# Antibody variants against a RelE/ParE family toxin

The target is a type II toxin-antitoxin system RelE/ParE family toxin from Micrococcales.

Target sequence: MTEHKPVQLLDGSSVVLAIVRPSGACDTQEFLRSLNFRFLARYQRYLEYLRDGVLIKSPENFRRLSLPGSAAVVFEIKVDKYRLYIVRFRSAWYATHGRVKPKDNQVNQEIKKALEIFWEGIGDVS

Starting antibody Fv, numbered sequentially along each chain: VH: EVQLVQSGAEVKKPGSSVKVSCKASGGTSSIFTVSWVRQAPGQGLEWMGGIIPVNGGTNYAQKFQGRVTITADESTSTAYMELSSLRSEDTAVYYCARGPVGYTELEIWGQGTLVTVSS VL: NFMLTQPHSVSESPGKTVTISCTRSSGSIGSNYVYWYQQRPGSAPTTVIYRNDKRASGVPDRFSGSIDSSSNSASLTISGLKTEDEADYYCQSSDSSGTVIVFGGGTKLTVL

Structure prediction before any mutation:
Amino acid sequence: MTEHKPVQLLDGSSVVLAIVRPSGACDTQEFLRSLNFRFLARYQRYLEYLRDGVLIKSPENFRRLSLPGSAAVVFEIKVDKYRLYIVRFRSAWYATHGRVKPKDNQVNQEIKKALEIFWEGIGDVS
Amino acid sequence: EVQLVQSGAEVKKPGSSVKVSCKASGGTSSIFTVSWVRQAPGQGLEWMGGIIPVNGGTNYAQKFQGRVTITADESTSTAYMELSSLRSEDTAVYYCARGPVGYTELEIWGQGTLVTVSS
Amino acid sequence: NFMLTQPHSVSESPGKTVTISCTRSSGSIGSNYVYWYQQRPGSAPTTVIYRNDKRASGVPDRFSGSIDSSSNSASLTISGLKTEDEADYYCQSSDSSGTVIVFGGGTKLTVL
Repeated sequence: MTEHKPVQLLDGSSVVLAIVRPSGACDTQEFLRSLNFRFLARYQRYLEYLRDGVLIKSPENFRRLSLPGSAAVVFEIKVDKYRLYIVRFRSAWYATHGRVKPKDNQVNQEIKKALEIFWEGIGDVS
Repeated sequence: EVQLVQSGAEVKKPGSSVKVSCKASGGTSSIFTVSWVRQAPGQGLEWMGGIIPVNGGTNYAQKFQGRVTITADESTSTAYMELSSLRSEDTAVYYCARGPVGYTELEIWGQGTLVTVSS
Repeated sequence: NFMLTQPHSVSESPGKTVTISCTRSSGSIGSNYVYWYQQRPGSAPTTVIYRNDKRASGVPDRFSGSIDSSSNSASLTISGLKTEDEADYYCQSSDSSGTVIVFGGGTKLTVL
């Protein structure tokens, strides 16, 4: 299996990354490809805030979705109707995928998906 | 970090086209702009246009609209600028430059490509 | 559409302070960020100041940027001038949409 390292979302940042699946697919990049300039610019700014340790207004634009005591904690970055799922692990942020805002009963599925993509992409063996 | 390496100098005849490449090395990232800026001999910097490679969105300075085409190939980390219907006043050094989306700063510059248009 | 006007040239002695102005012809200078680039002969430009007043990585403290709303201008100030500062300097900003880039005409700094 060819290892696929996480890719940088911002130039020069090793702490704000996107997961690449073992297949080589990057769900985050496919999501970003669907965004126009206005929404890309807003995500650029929020990702810079994460890089720099600047607080993002919560819960309006940033929300924790999983228990804070776990090794990998799932968050969402909210821009208009869009949601980008991102995992805090150790000293870095790993984007996993994005989509249009899910229905309330689908949020747990998105959390599970984010963790699945994260652990699969970090290259764990089982 | 990211470095931008451009294709080599070109000598062109009036009426022809030129296509300059700009390849990024030293890392991949998803969210950035690539702009093209030219500088005629002894003159200042002039912005031509730019592209956001991840979504393919382009924007052109009005002066160059209709003559310039900016493209990107994400698989090779390369952006291109093609200028058609060349005239002698298009003789210039052409730079690519890269910066964040939503800002107009140009953080990383290529080495420049001299295009000479002469008969 | 707007223009950014810079003096064509400025000169000053080593150790002294110089200020290069960048005046915006229409719209407020404070509505869009101003950037400053240094260009030495035969070289590509490099960023010295971004987003009005922030120094790029590796740029000495003696470089600073500022905005003056009353004169609708930005300024690049270089204190403790060194001969290595001799270069062309360009200011840059954007139109109201934030997507069109405009450069100033450039200023040749001579250090005598």

All structures here are computed models, and the binding outcomes drawn from them are predictions rather than measurements.

## The heavy-chain loops across the site

The first candidate changes F to L at heavy position 32 in CDR-H1, where the phenylalanine only grazes target D11. It is predicted to bind much more weakly. Leucine grazes the same residue, while heavy S29 loses its packing against target Q8. The ring may support the loop's shape, since its direct contact explains little.

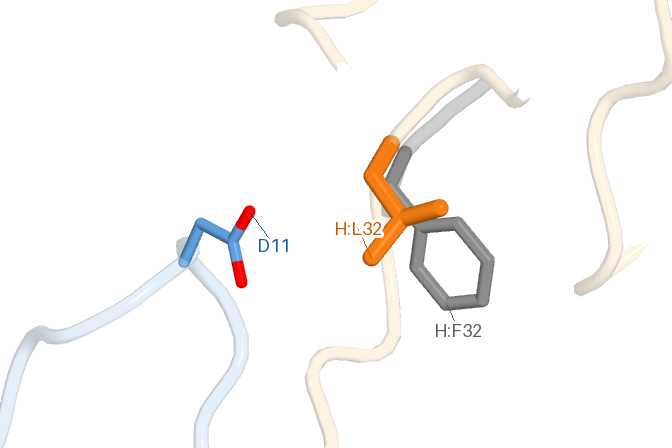
F to L at heavy position 32 beside target D11, with the old side chain gray, the new one orange and the target blue. Only one of the repeated predictions is pictured each time, with dashes for its possible hydrogen bonds; some don't hold up in repeat predictions, and the text doesn't count them.

The next candidate combines N to I at heavy position 55 in CDR-H2 with R to E at heavy position 98 in CDR-H3. The asparagine rests against target R33 and L40 and hydrogen-bonds to the target L35 backbone; the arginine forms a salt bridge with target D11. The pair ranks far lower and yields no reliable bound structure. Isoleucine's side chain cannot hydrogen-bond, and glutamate would face a like charge, so either could be responsible.

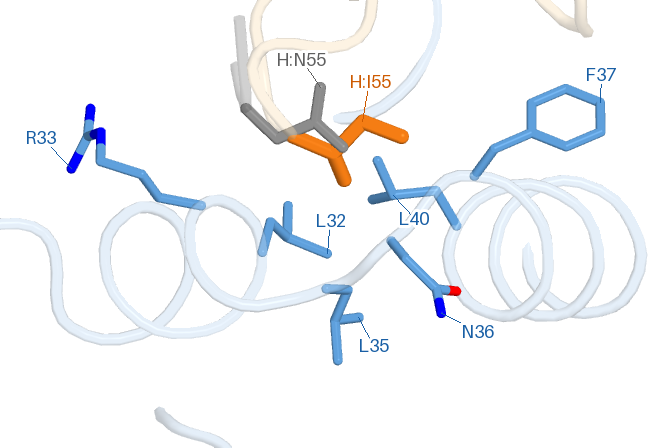
N to I at heavy position 55, overlaid on the parent's pose, with target L32, R33, L35, N36, F37 and L40.

V to F at heavy position 101 alters a CDR-H3 residue that lies against target F37, L40 and A41 and bonds through its backbone to target Q44. The mutation is predicted to be very harmful. The antibody's placement becomes uncertain, perhaps because a ring is too bulky against this helix.

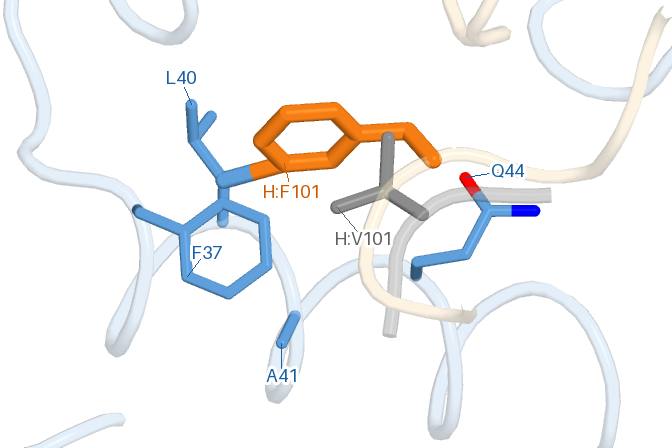
V to F at heavy position 101, with target F37, L40, A41 and Q44.

T to I at heavy position 28 comes with G to F at heavy position 102. The CDR-H1 threonine brushes target Q8, and the CDR-H3 glycine brushes target F37 and A41. Predicted binding is far weaker. Although phenylalanine reaches target A41 and R45, heavy P100 loses target Q44, heavy V101 loses target L40, and light R51 loses its salt bridge to target E48. The ring may displace its neighbors, though its effect is not isolated.

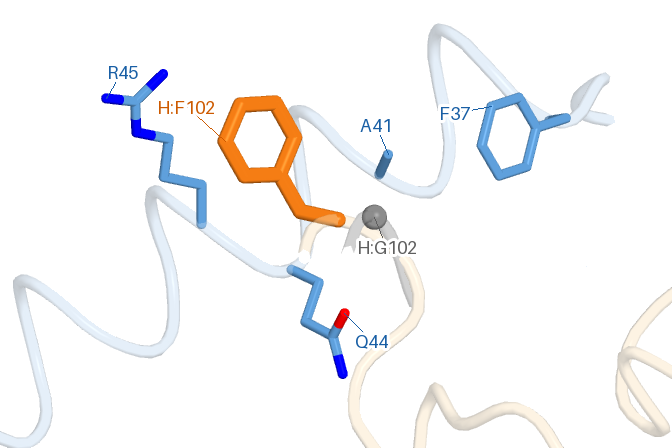
G to F at heavy position 102, with target F37, A41, Q44 and R45.

Within CDR-H3, R to Q at heavy position 98 is paired with I to L at heavy position 108. The arginine pairs with target D11, which the isoleucine hardly reaches. This candidate ranks much lower, with no dependable pose. Loss of the positive charge is a plausible cause, shared with the earlier glutamate variant.

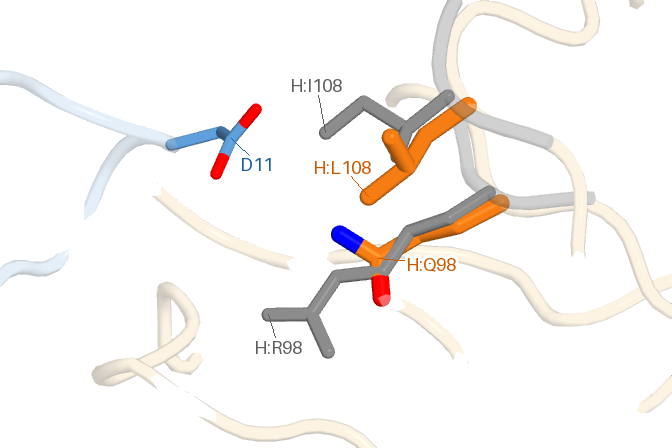
R to Q at heavy position 98 and I to L at heavy position 108, with target D11.

V to H at heavy position 54 replaces a CDR-H2 side chain nestled against target L32, R33 and L40. The result is much weaker predicted binding, and the complex cannot be modeled with confidence. A polar ring probably suits this largely greasy patch poorly. The start remains the parent sequence.

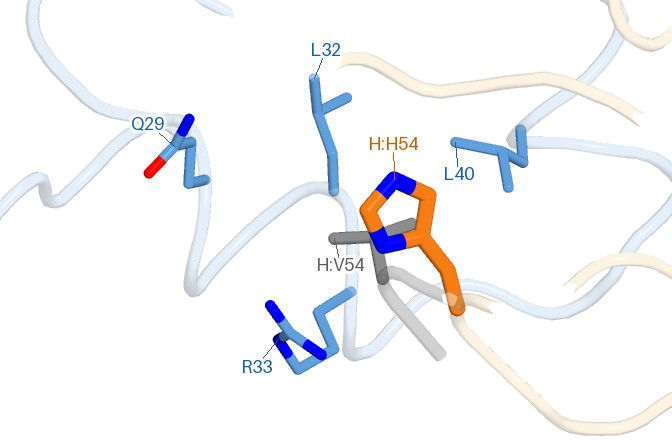
V to H at heavy position 54, with target Q29, L32, R33 and L40.

## CDR-H1 and the target's N-terminal loop

S to G at heavy position 29 removes a side chain from a residue that contacts target Q8, L10 and D11 and hydrogen-bonds to the last. The candidate ranks higher and becomes the parent sequence. Glycine bonds to target D11 through its backbone, heavy G27 gains backbone hydrogen bonds to target Q8 and G12, and heavy V2 meets target D11. The loop seems to settle into a better backbone fit.

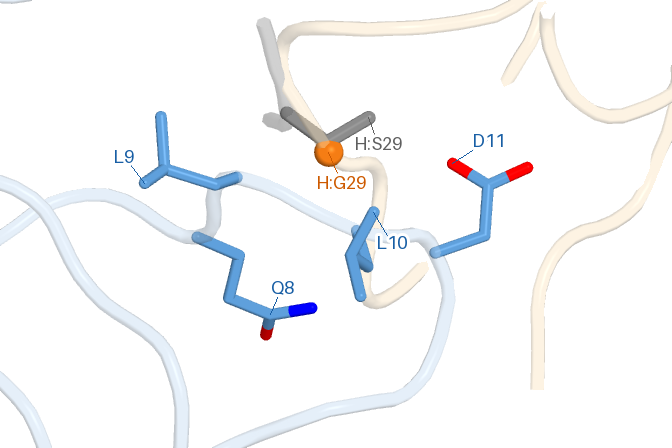
S to G at heavy position 29, with target Q8, L9, L10 and D11.

Next is I to L at heavy position 31, which shares a backbone hydrogen bond with target L9 and leans on target L32 and Q44. This candidate is predicted to bind more tightly, and the mutation is kept. The contacts stay the same and do not explain the gain; leucine's different branching may simply fit more comfortably.

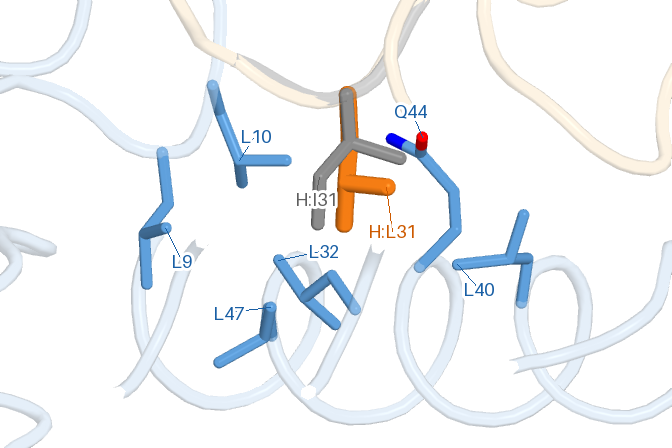
I to L at heavy position 31, with target L9, L10, L32, L40, Q44 and L47.

S to I at heavy position 30 accompanies E to A at heavy position 107. The serine pairs its backbone with target Q8 and L9, touches the latter, and also hydrogen-bonds to target Q29 and the Q8 backbone. The CDR-H3 glutamate has no lasting target contact. Together the mutations are predicted to be helpful, and both enter the parent sequence.

Isoleucine retains the backbone pairing and packs against target V7, L9 and Q29, while heavy E74 picks up a hydrogen bond to that glutamine. The alanine has no steady contact either. Added hydrophobic burial is the likelier explanation, but neither mutation is tested alone.

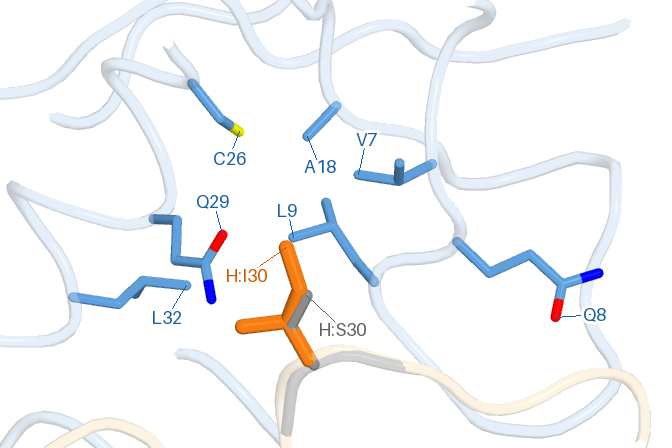
S to I at heavy position 30, with target residues including V7, Q8, L9 and Q29.

## CDR-H1 and CDR-H2 against the target helices

One candidate joins I to F at heavy position 30 with V to E at heavy position 54. The isoleucine covers target V7, L9 and Q29, and the valine covers target L32, R33 and L40. It ranks far below the parent sequence. Phenylalanine extends to target A18 and L32, and glutamate forms a salt bridge with target R33 but gives up the valine's leucine contacts. Crowding or the cost of burying a charge may outweigh the new interactions.

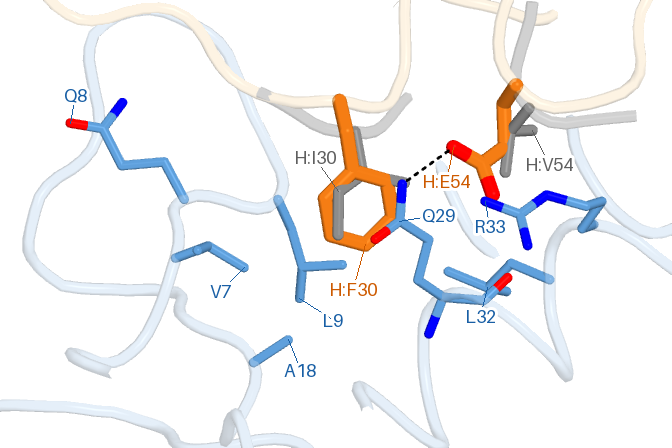
I to F at heavy position 30 and V to E at heavy position 54, with target residues including A18, Q29, L32 and R33.

F to Y at heavy position 32, at the fringe of target D11, is tried with V to I at heavy position 54, on target L32, R33 and L40. The pair is predicted to be harmless but no better, and is not kept. Tyrosine remains peripheral, while isoleucine holds the valine's contacts and adds target Q29; some packing is lost elsewhere. Preserving aromatic and aliphatic character, respectively, probably explains the tolerance.

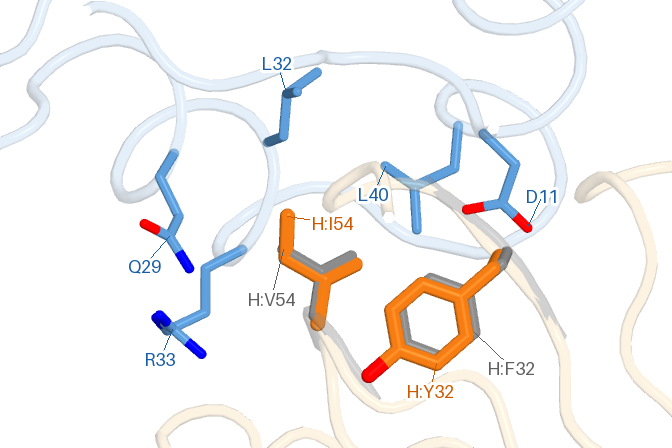
F to Y at heavy position 32 and V to I at heavy position 54, with target D11, Q29, L32, R33 and L40.

T to I at heavy position 28 returns, now with L to E at heavy position 31. The threonine skims target Q8 and D11, while the leucine sits among target L10, L32 and Q44. Binding is predicted to be far weaker, and no trustworthy pose emerges. A charge in the leucine's mostly nonpolar surroundings is a likely cause, although the other mutation may contribute.

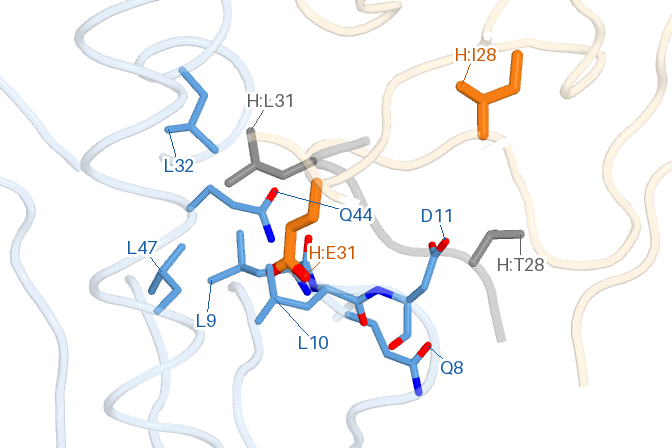
T to I at heavy position 28 and L to E at heavy position 31, overlaid on the parent's pose near target Q8, L10, D11, L32 and Q44.

L to M at heavy position 31 changes only the residue facing target L10, L32 and Q44. The ranking hardly moves, so leucine stays. Methionine keeps the backbone bond to target L9 and trades target L10 for L40, suggesting that a flexible hydrophobic chain can serve equally well.

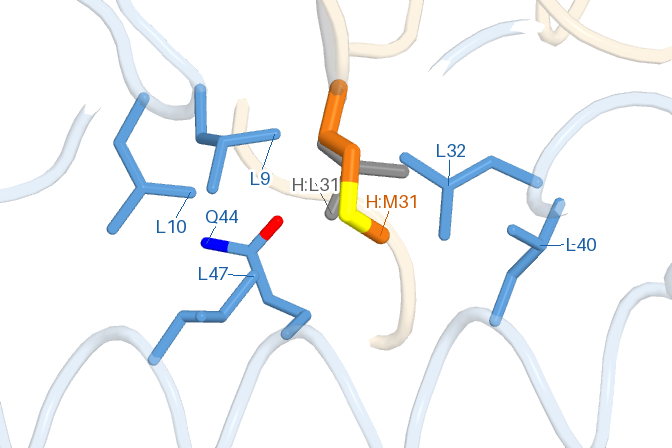
L to M at heavy position 31, with target L9, L10, L32, L40, Q44 and L47.

G to W at heavy position 29 and I to Q at heavy position 30 replace the glycine bonded to target D11 and the isoleucine on target V7, L9 and Q29. The combination is predicted to be very harmful. Tryptophan takes over the isoleucine's patch, glutamine bonds to target Q8, and backbone hydrogen bonds along the loop disappear. The loop appears to be pulled out of register.

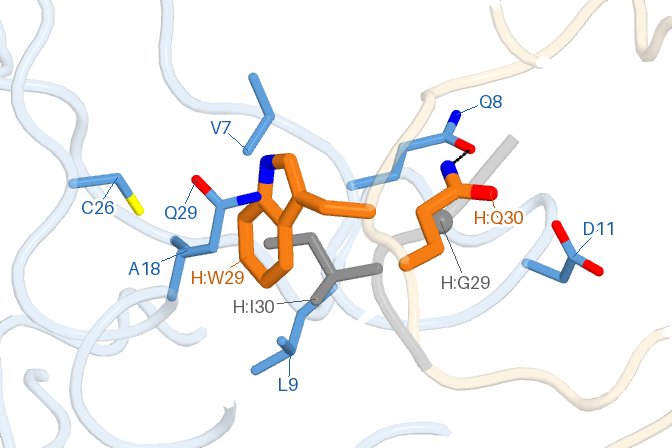
G to W at heavy position 29 and I to Q at heavy position 30, with target residues including V7, Q8, L9, D11 and Q29.

## The rim at CDR-L3 and CDR-H1

G to A at light position 98 adds a methyl group where CDR-L3 only just meets target F37. Predicted binding is essentially unchanged, and the parent sequence stands. Alanine's contact is equally faint, probably too marginal to matter.

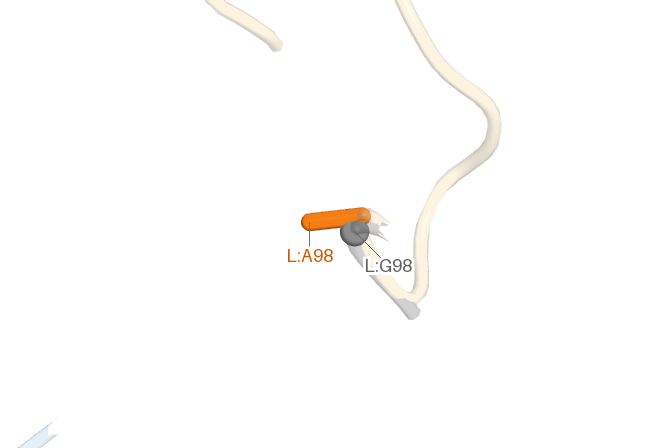
G to A at light position 98, with no target residue near enough to draw.

G to K at heavy position 29 puts a long, charged side chain on the residue whose backbone bonds to target D11. It ranks about level with the parent sequence and is not adopted. Lysine only grazes target Q8 and Q29. Some backbone pairing is lost, but heavy T28 gains hydrogen bonds to the backbone of target Q8 and L9, which may compensate. Glycine's earlier advantage therefore seems to involve more than small size.

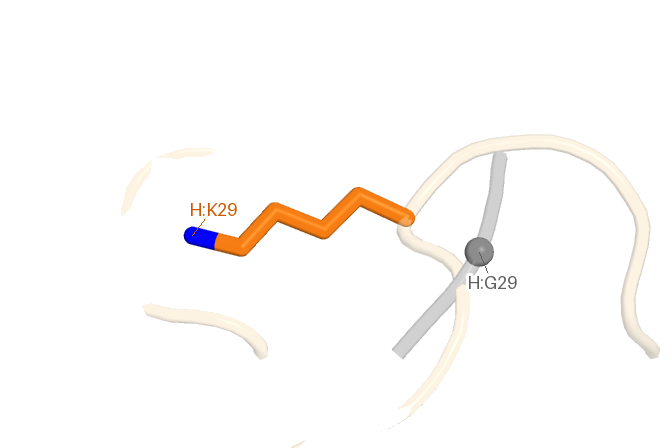
G to K at heavy position 29, with the parent overlaid on the new pose and no target residue near enough to draw.

## The interface as a whole

The best design carries heavy G29, I30, L31 and A107. It is predicted to bind far more tightly than the start, with a confidently modeled interface.

Its sequence: VH: EVQLVQSGAEVKKPGSSVKVSCKASGGTGILFTVSWVRQAPGQGLEWMGGIIPVNGGTNYAQKFQGRVTITADESTSTAYMELSSLRSEDTAVYYCARGPVGYTELAIWGQGTLVTVSS VL: NFMLTQPHSVSESPGKTVTISCTRSSGSIGSNYVYWYQQRPGSAPTTVIYRNDKRASGVPDRFSGSIDSSSNSASLTISGLKTEDEADYYCQSSDSSGTVIVFGGGTKLTVL

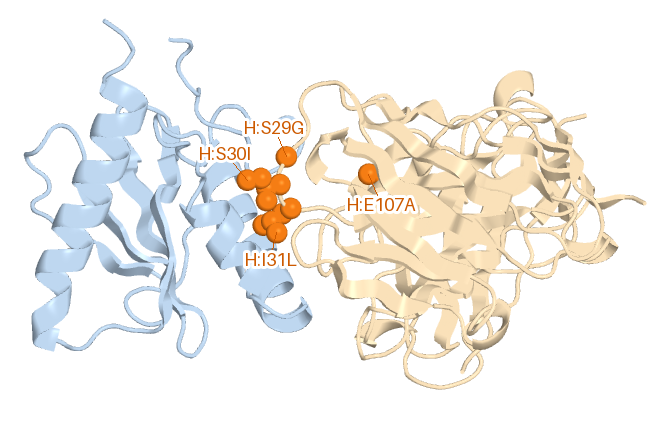
The whole final complex, with the target pale blue, the antibody pale orange and side chains that differ from the start as orange spheres.

The predictions favor a CDR-H1 backbone that hydrogen-bonds along target Q8 to G12, with isoleucine at heavy position 30 and leucine or methionine at 31. Glycine or lysine serves at heavy position 29, and 32 appears to need an aromatic ring.

Against the target helices, they favor compact hydrophobic residues: valine or isoleucine at heavy position 54 and valine at 101. Polar contacts surround these, linking heavy N55 to the target L35 backbone, heavy R98 to target D11, heavy E74 to target R33 and light R51 to target E48, though none is tested in isolation.

The predictions disfavor phenylalanine at heavy position 101, histidine at 54 and leucine at 32. Paired mutations also caution, less conclusively, against large rings at heavy positions 29, 30 and 102, acids at 31 and 54, and losing the positive charge at 98. On this target, added contacts seem to count for little when they disturb the existing fit.